The target is a YbjN domain-containing protein from unclassified Olsenella.

Target sequence, possibly a single domain: MTIKSSGATPLDGLTLGQGGTAFAPCDDDSSYAYYERAGAGCSVIYEQGDDHPYLRFSPNWMLPEGARDRRAWQRFVFGLEDDRALELRVDFSDGEVRYFYSGTPLEELDDIERSIDEGVEFVTSLYPDVVRFVGEQLAPA

Starting nanobody (VHH), numbered sequentially along its chain: QVQLVESGGGLVQAGGSLRLSCAASGFTFPMPYLAWYRQAPGKEREWVAAILPAFNEIKYADSVKGRFTISRDNAKNTVYLQMNSLKPEDTAVYYCYVISRGGYWGQGTQVTVSA

Folding the sequences together gives this model.
């Protein structure tokens, strides 16, 4: 079924990368797809920017209230020893974790597909570490 | 066994209001994308509004901003579209669309706005 909107991006209706749903409009200039890898989920938004498109990734992780310590989160991120982890954002009021990737200009579908796969893989590969981090924060004394 | 059932459509005069509902069942995991689409006669199906729980965002097409409100009731597993200040241009079949592990469409409900 073909979907069209007044602000549809070039990704609408396409299935890109591994394990994703077809992209669907989520704003006049943005499209959404959901990815699952090794049992971990990741939401992806493609946004048409003024200069170039942007990708945003949400791992769909909701940190429970007992695991929302800013300093503990910072130690966890630095412990990963991966500069991309510095782009993880947490809204400590509701515990939502996001990963924002602002790619350079994406001129070909292969470039977009590779960027999506790399972002999804990075985010989903962290899931075991996040589970351990949460478990350590919630463990009794 | 995934099911989406829309209701609440009908005939209404311009300037009036309608509230659409989409009852969702058969999902066993989160629904990170909840949306309404519409299709007018002779036109392609177009996006109207979406809820993106994973981003804590709600988005609307420009043509409906300020008039339509999308919402959900997690306890009832139901998505709503409140449509106010309706115009004849809003006449269409309205479809609920949900992404979970796949994309799922409802059957549609007719909305007709008379001048």
């Amino acid at each position: 079924m073909t979907i069209k909107s007044s602000g549809a991006t070039p990704l609408d209706g396409l299935t890109l990368g591994q394990g994703g749903t077809a992209f669907a409009p989520c704003d006049d200039d943005s499209s959404y797809a959901y990815y699952e890898r090794a049992g971990a989920g990741c939401s992806v938004i493609y946004e048409q920017g003024d200069d170039h498109p942007y990708l945003r990734f949400s791992p769909n992780w909701m940190l429970p209230e007992g695991a929302r310590d800013r300093r503990a989160w910072q130690r966890f991120v630095f412990g990963l020893e991966d500069d991309r982890a510095l782009e993880l954002r947490v809204d400590f009021s509701d515990g939502e974790v996001r990963y924002f990737y602002s790619g350079t200009p994406l001129e070909e579908l292969d470039d977009i597909e590779r960027s999506i796969d790399e972002g999804v893989e990075f985010v989903t590969s962290l899931y075991p570490d996040v589970v351990r981090f949460v478990g350590e924060q919630l463990a009794p004394a | 066994q995934v099911q989406l059932v829309e209701s609440g459509g009908g005939l209404v005069q311009a300037g009036g209001s309608l509230r659409l509902s989409c009852a969702a069942s058969g999902f066993t995991f989160p629904m990170p994308y909840l949306a309404w689409y519409r299709q007018a006669p002779g036109k392609e199906r177009e996006w109207v509004a979406a809820i993106l729980p994973a981003f804590n965002e709600i988005k609307y097409a420009d043509s409906v901003k300020g008039r339509f409100t999308i919402s959900r009731d997690n306890a009832k597993n139901t998505v709503y579209l409140q449509m106010n200040s309706l115009k004849p241009e809003d006449t269409a079949v309205y479809y609920c669309y949900v992404i979970s592990r796949g994309g799922y469409w409802g059957q549609g409900t007719q909305v007709t706005v008379s001048a």

All structures here are computed rather than measured, so read every effect on binding as a prediction.

## Design 1

With the starting nanobody as the reference, what does A54→G in CDR2 do?

Prediction: The edit is predicted to weaken binding. Glycine removes a methyl group and frees the backbone, but neither nanobody is placed reliably on the target, so contacts cannot explain the difference. The reference stays.

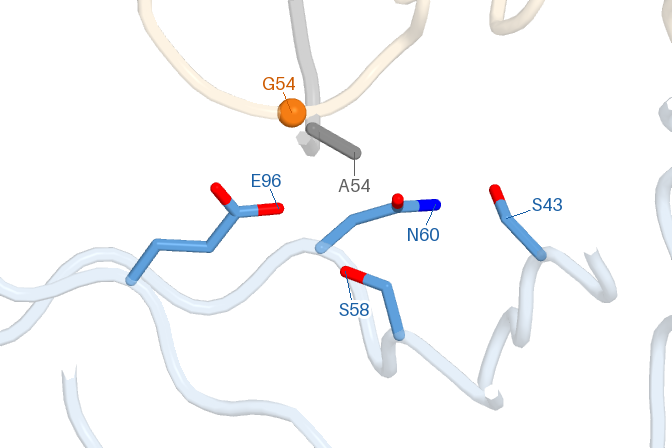
A54→G near target S43, S58, N60 and E96, with the old side chain gray, the new one orange and target residues blue. Dashes in these pictures mark polar contacts in a single prediction; the description keeps to bonds found in a majority of the models.

## Design 2

How does Y33→A + L52→I + I99→L, one edit in each CDR, compare?

Prediction: Predicted affinity decreases. The edits remove an aromatic ring and shift the branching of two aliphatic side chains. The placement remains uncertain, leaving the cause unclear, and none is kept.

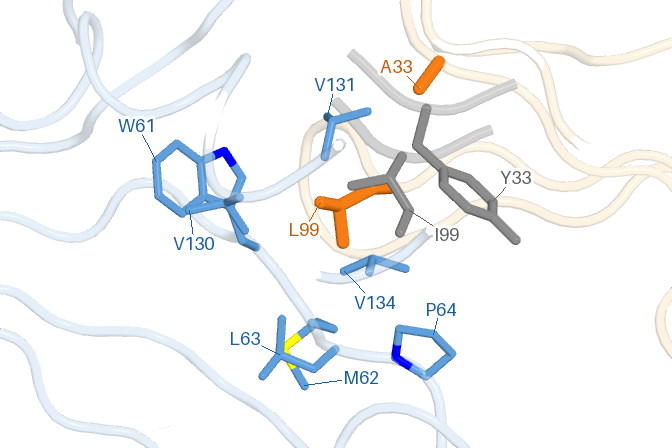
Y33→A and I99→L near target W61, M62, L63 and P64, with the old binder laid onto the new pose.

## Design 3

What follows from A54→P?

Prediction: This is expected to reduce affinity. Proline restricts the CDR2 backbone, yet like glycine it yields no dependable binding mode to interpret. A54 stays.

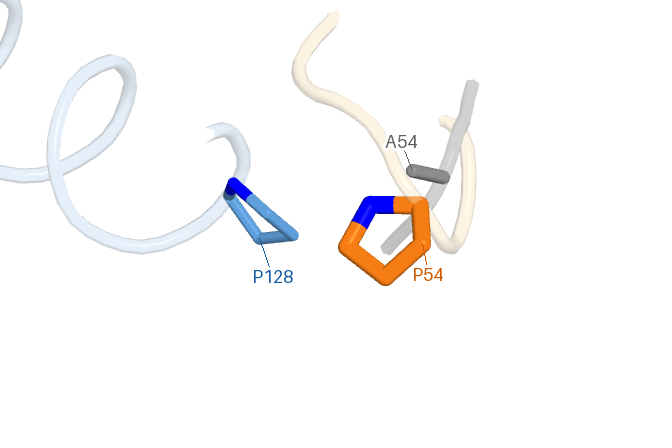
A54→P near target P128, with the old binder laid onto the new pose.

## Design 4

What is the effect of Y33→F in CDR1 + L52→I + N56→R in CDR2?

Prediction: Predicted affinity increases greatly, and this becomes the reference. The nanobody now settles convincingly against the target's strands. Its F33 and I52 both rest on target C26 and Y32, and I52 also reaches target I45. Binder R56 forms salt bridges with target D91, D94 and E96, despite the like charge of target R98 nearby.

Nonpolar side chains plausibly suit the first patch, and a cation the acidic one. No edit earns the credit alone, and I52 did not suffice in design 2.

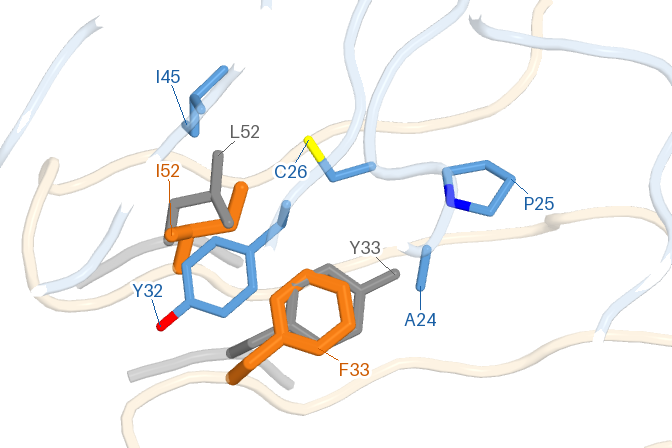
Y33→F and L52→I beside target A24, P25, C26, Y32 and I45.

## Design 5

How does the nanobody fare with F55→I + R56→S in CDR2 + R101→N in CDR3?

Prediction: The combination is predicted to impair binding. Binder F55 lies across target S43, I45, R56, F57, S58 and R98, whereas isoleucine retains only I45. Serine at 56 gives up the salt bridges and just grazes target M62 and E96, and N101 loses the bridge to target E36.

Binder A54 gains contact with target N60, but lost aromatic surface and charge pairing probably outweigh it. The reference is unchanged.

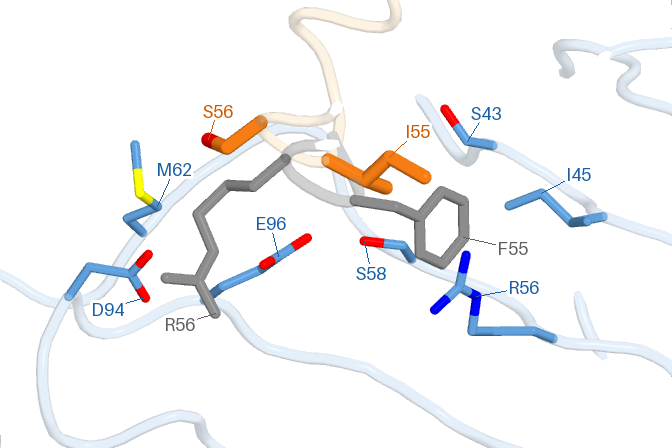
F55→I and R56→S among target S43, I45, R56, S58, D94 and E96.

## Design 6

What does the single edit R56→F do?

Prediction: It is expected to reduce affinity sharply. Phenylalanine still touches target D91 and D94 but cannot pair with their carboxylates as arginine does. Together with the serine variant, this suggests that the position needs positive charge more than bulk. Binder R56 is retained.

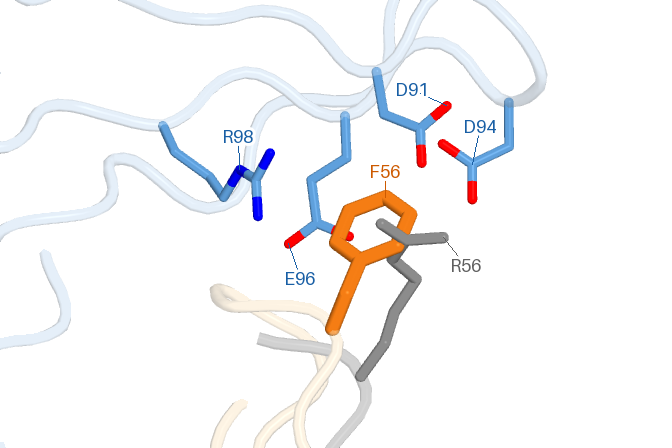
R56→F beside target D91, D94, E96 and R98.

## Design 7

What happens with P32→A in CDR1?

Prediction: The edit is predicted to improve binding and is carried forward. Binder P32 lies against target Y34 and hydrogen-bonds through its backbone to target Y32. Alanine keeps no lasting contact, although binder M31 now meets target N60.

The contacts do not readily explain the gain. Releasing proline's backbone constraint may let the loop settle more comfortably.

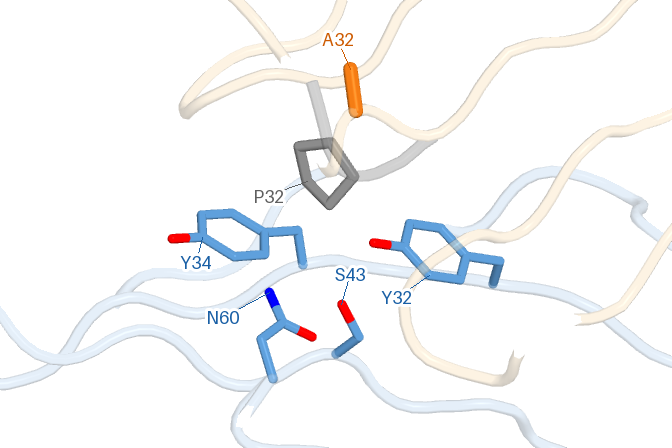
P32→A near target Y32, Y34, S43 and N60.

## Design 8

What comes of F33→V in CDR1 + Y97→K + R101→D in CDR3?

Prediction: Predicted affinity decreases steeply, and the binding mode becomes uncertain. In the reference, binder F33 covers target C26 and Y32, binder Y97 touches target A24, and binder R101 pairs with target E36.

Valine offers less surface, lysine brings charge to a nonpolar contact, and aspartate would face another acid. Any of these could contribute, and all are dropped.

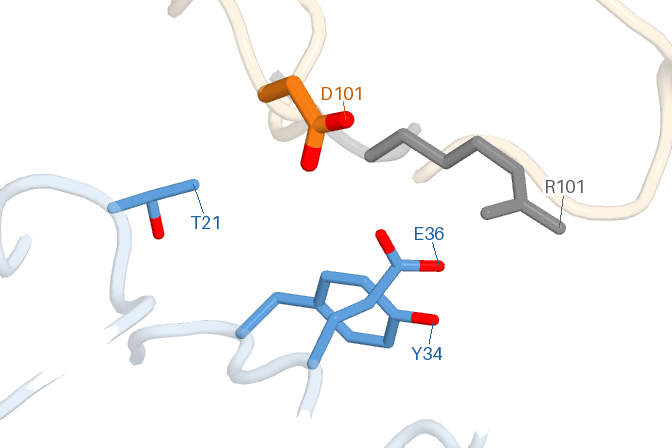
R101→D near target T21, Y34 and E36, with the variant laid onto the earlier design's pose.

## Design 9

What is the effect of A32→H in CDR1 + P53→V + E57→R in CDR2?

Prediction: These edits are expected to enhance affinity, making this the reference. Where alanine had no stable partner, H32 rests against target Y34 and hydrogen-bonds to it. V53 only brushes target N60. Binder residue 57 trades a salt bridge with target R56 for one with target E47 and adds contact with target I45, though it now sits near that arginine's like charge.

Binder F55 gains a backbone hydrogen bond to target E96, while binder A54 loses one to target S58 and the M31 contact disappears. H32 and R57 are plausible contributors, but neither is isolated.

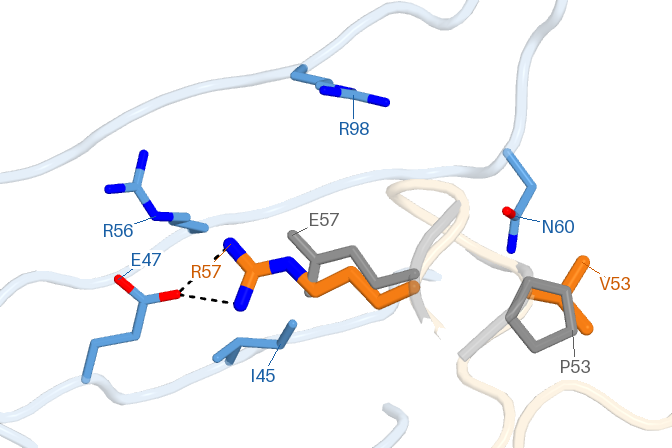
E57→R and P53→V near target I45, E47, R56, N60 and R98.

## Design 10

How does F29→S + M31→R in CDR1 + R57→E in CDR2 compare?

Prediction: Predicted affinity decreases, so the reference stands. Binder positions 29 and 31 have no persistent target contact before or after. E57 restores the bridge to target R56 but gives up target E47 and I45. In the framework, binder Y37 and R45 lose contact with target I3 and M1, respectively.

This agrees with arginine suiting position 57, although the CDR1 edits could act through loop shape.

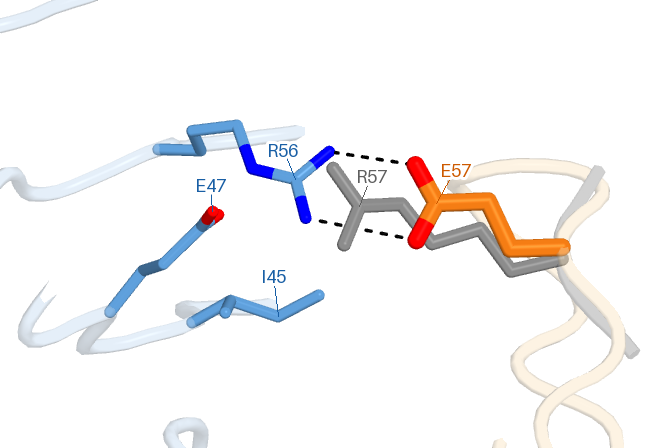
R57→E beside target I45, E47 and R56.

## Design 11

What does H32→Y + R57→Q + Y97→Q, spanning all three CDRs, do?

Prediction: It is predicted to weaken binding substantially and is not kept. Tyrosine at 32 touches target Y34 and N60 but lacks histidine's hydrogen bond. Neutral Q57 loses the bridge to target E47, and position 97 has only glancing contacts either way.

Binder Y37 also loses its hydrogen bond to the backbone of target P25, and binder A50 and I99 part from target C26 and Y34, respectively. The spread of losses suggests a broadly poorer fit.

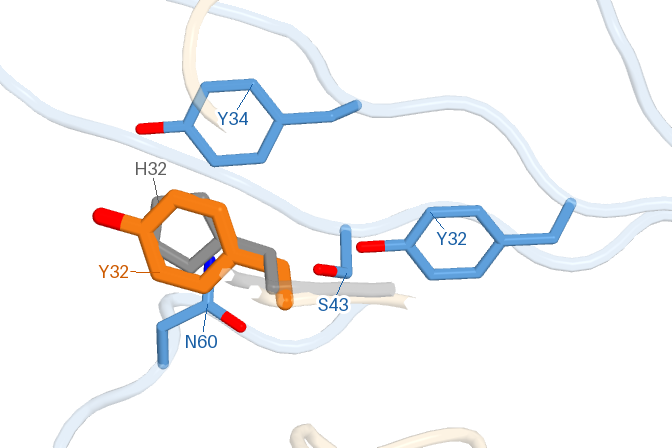
H32→Y near target Y32, Y34, S43 and N60.

## Design 12

What follows from I52→Y in CDR2 + I99→N + R101→S in CDR3?

Prediction: A large reduction in affinity is expected, and the nanobody no longer docks reliably. In the reference, binder I52 fits against target C26, Y32 and I45, and binder I99 against target T21, Y32 and Y34.

Tyrosine may crowd the first site, asparagine is polar for the second, and serine cannot replace the salt bridge to target E36. Their shares cannot be separated, and the reference stays.

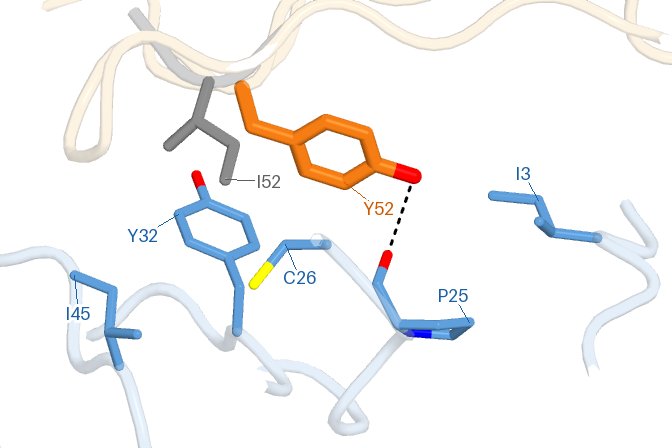
I52→Y among target I3, P25, C26, Y32 and I45.

## Design 13

What happens with S100→D in CDR3?

Prediction: The edit is predicted to impair binding, so S100 remains. Both side chains only skim target Y34. Binder Y97 gains contact with target A24, while binder E44 and R57 slip from target K4 and I45, respectively.

Local contacts offer little explanation, though extra negative charge may be unwelcome against this acidic target.

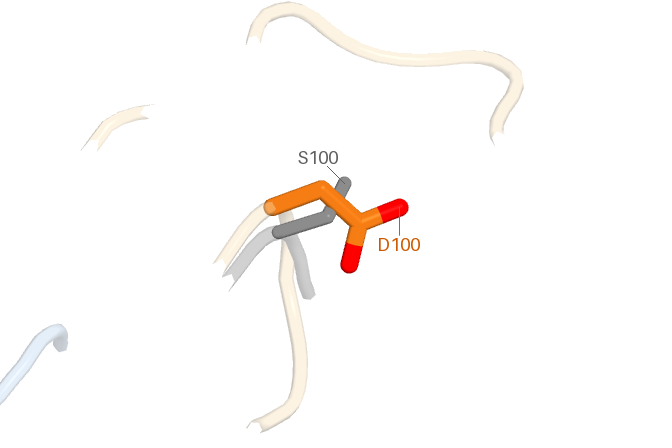
S100→D, with no target residue close enough to be drawn.

## Design 14

How does the nanobody respond to I99→W in CDR3?

Prediction: Predicted affinity decreases markedly, and no trustworthy placement remains. Isoleucine nestles against target T21, Y32 and Y34, where tryptophan is probably too large. Designs carrying leucine or asparagine here also fare worse, though alongside other edits. Binder I99 is kept.

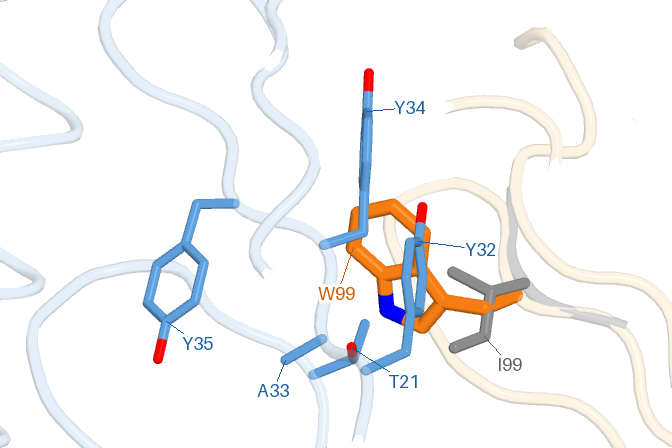
I99→W near target T21, Y32, A33, Y34 and Y35, with the variant laid onto the earlier design's pose.

## Design 15

What is the effect of H32→T in CDR1 + I52→A + A54→G in CDR2?

Prediction: The combination is predicted to weaken binding considerably, and the reference holds. T32 still touches target Y34, but its hydrogen bonds go to target Y32. G54 forms a backbone hydrogen bond to target S58, where alanine made only light contact. A52 keeps target Y32 but no longer reaches C26 or I45.

Binder E44 and R45 also lose close contact with target K4 and M1, respectively. The new hydrogen bonds apparently cannot offset the lost packing, though no edit is isolated.

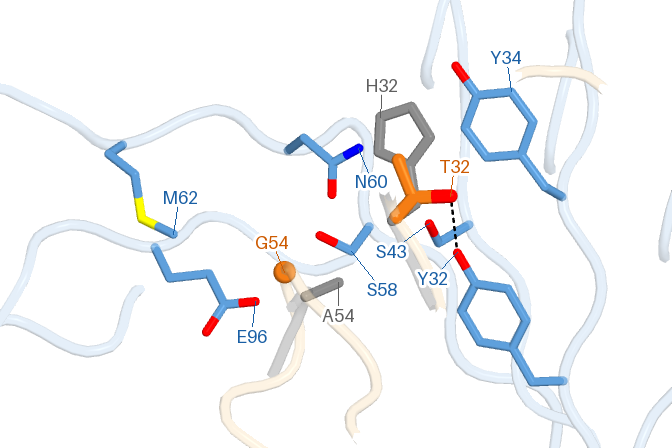
H32→T and A54→G near target Y32, Y34, S43, S58, N60 and E96.

## What the target favors

Design 9 is the best overall, with a confidently modeled interface and far higher predicted affinity than the start. It carries P32→H + Y33→F + L52→I + P53→V + N56→R + E57→R.

Final sequence: QVQLVESGGGLVQAGGSLRLSCAASGFTFPMHFLAWYRQAPGKEREWVAAIIVAFRRIKYADSVKGRFTISRDNAKNTVYLQMNSLKPEDTAVYYCYVISRGGYWGQGTQVTVSA

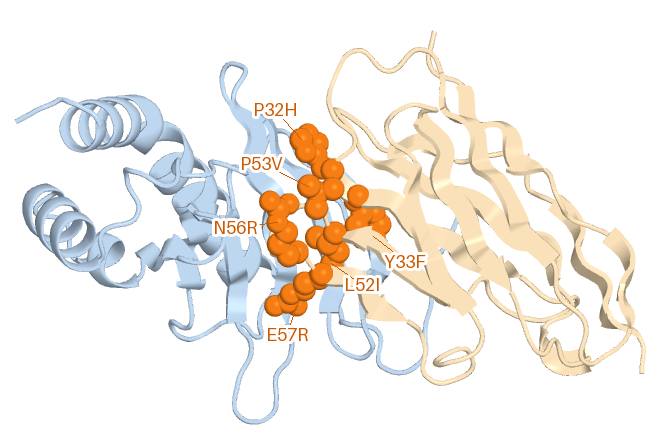
The whole final complex, with the target pale blue, the binder pale orange and side chains that differ from the start as orange spheres.

The predictions favor fitted nonpolar side chains over the target's strands: binder F33 and I52 at target C26 and Y32, binder I99 at target Y32 and Y34, and binder F55 across target I45, S58 and their neighbors. Histidine at binder position 32 adds a hydrogen bond to target Y34.

Around this core they favor positive charge, with binder R56, R57, K59 and R101 pairing with target D94, E47, D27 and E36, respectively. Unedited framework residues extend the interface: Y37 and W47 meet target P25, while E44, R45 and W105 hold the target's N-terminus.

Single edits argue most clearly against phenylalanine at binder position 56 and tryptophan at 99, and also against aspartate at 100 and proline at 32. Combined edits suggest, less directly, that one should avoid shrinking the rings at 33 and 55, resizing I52, or removing the positive charges at 57 and 101.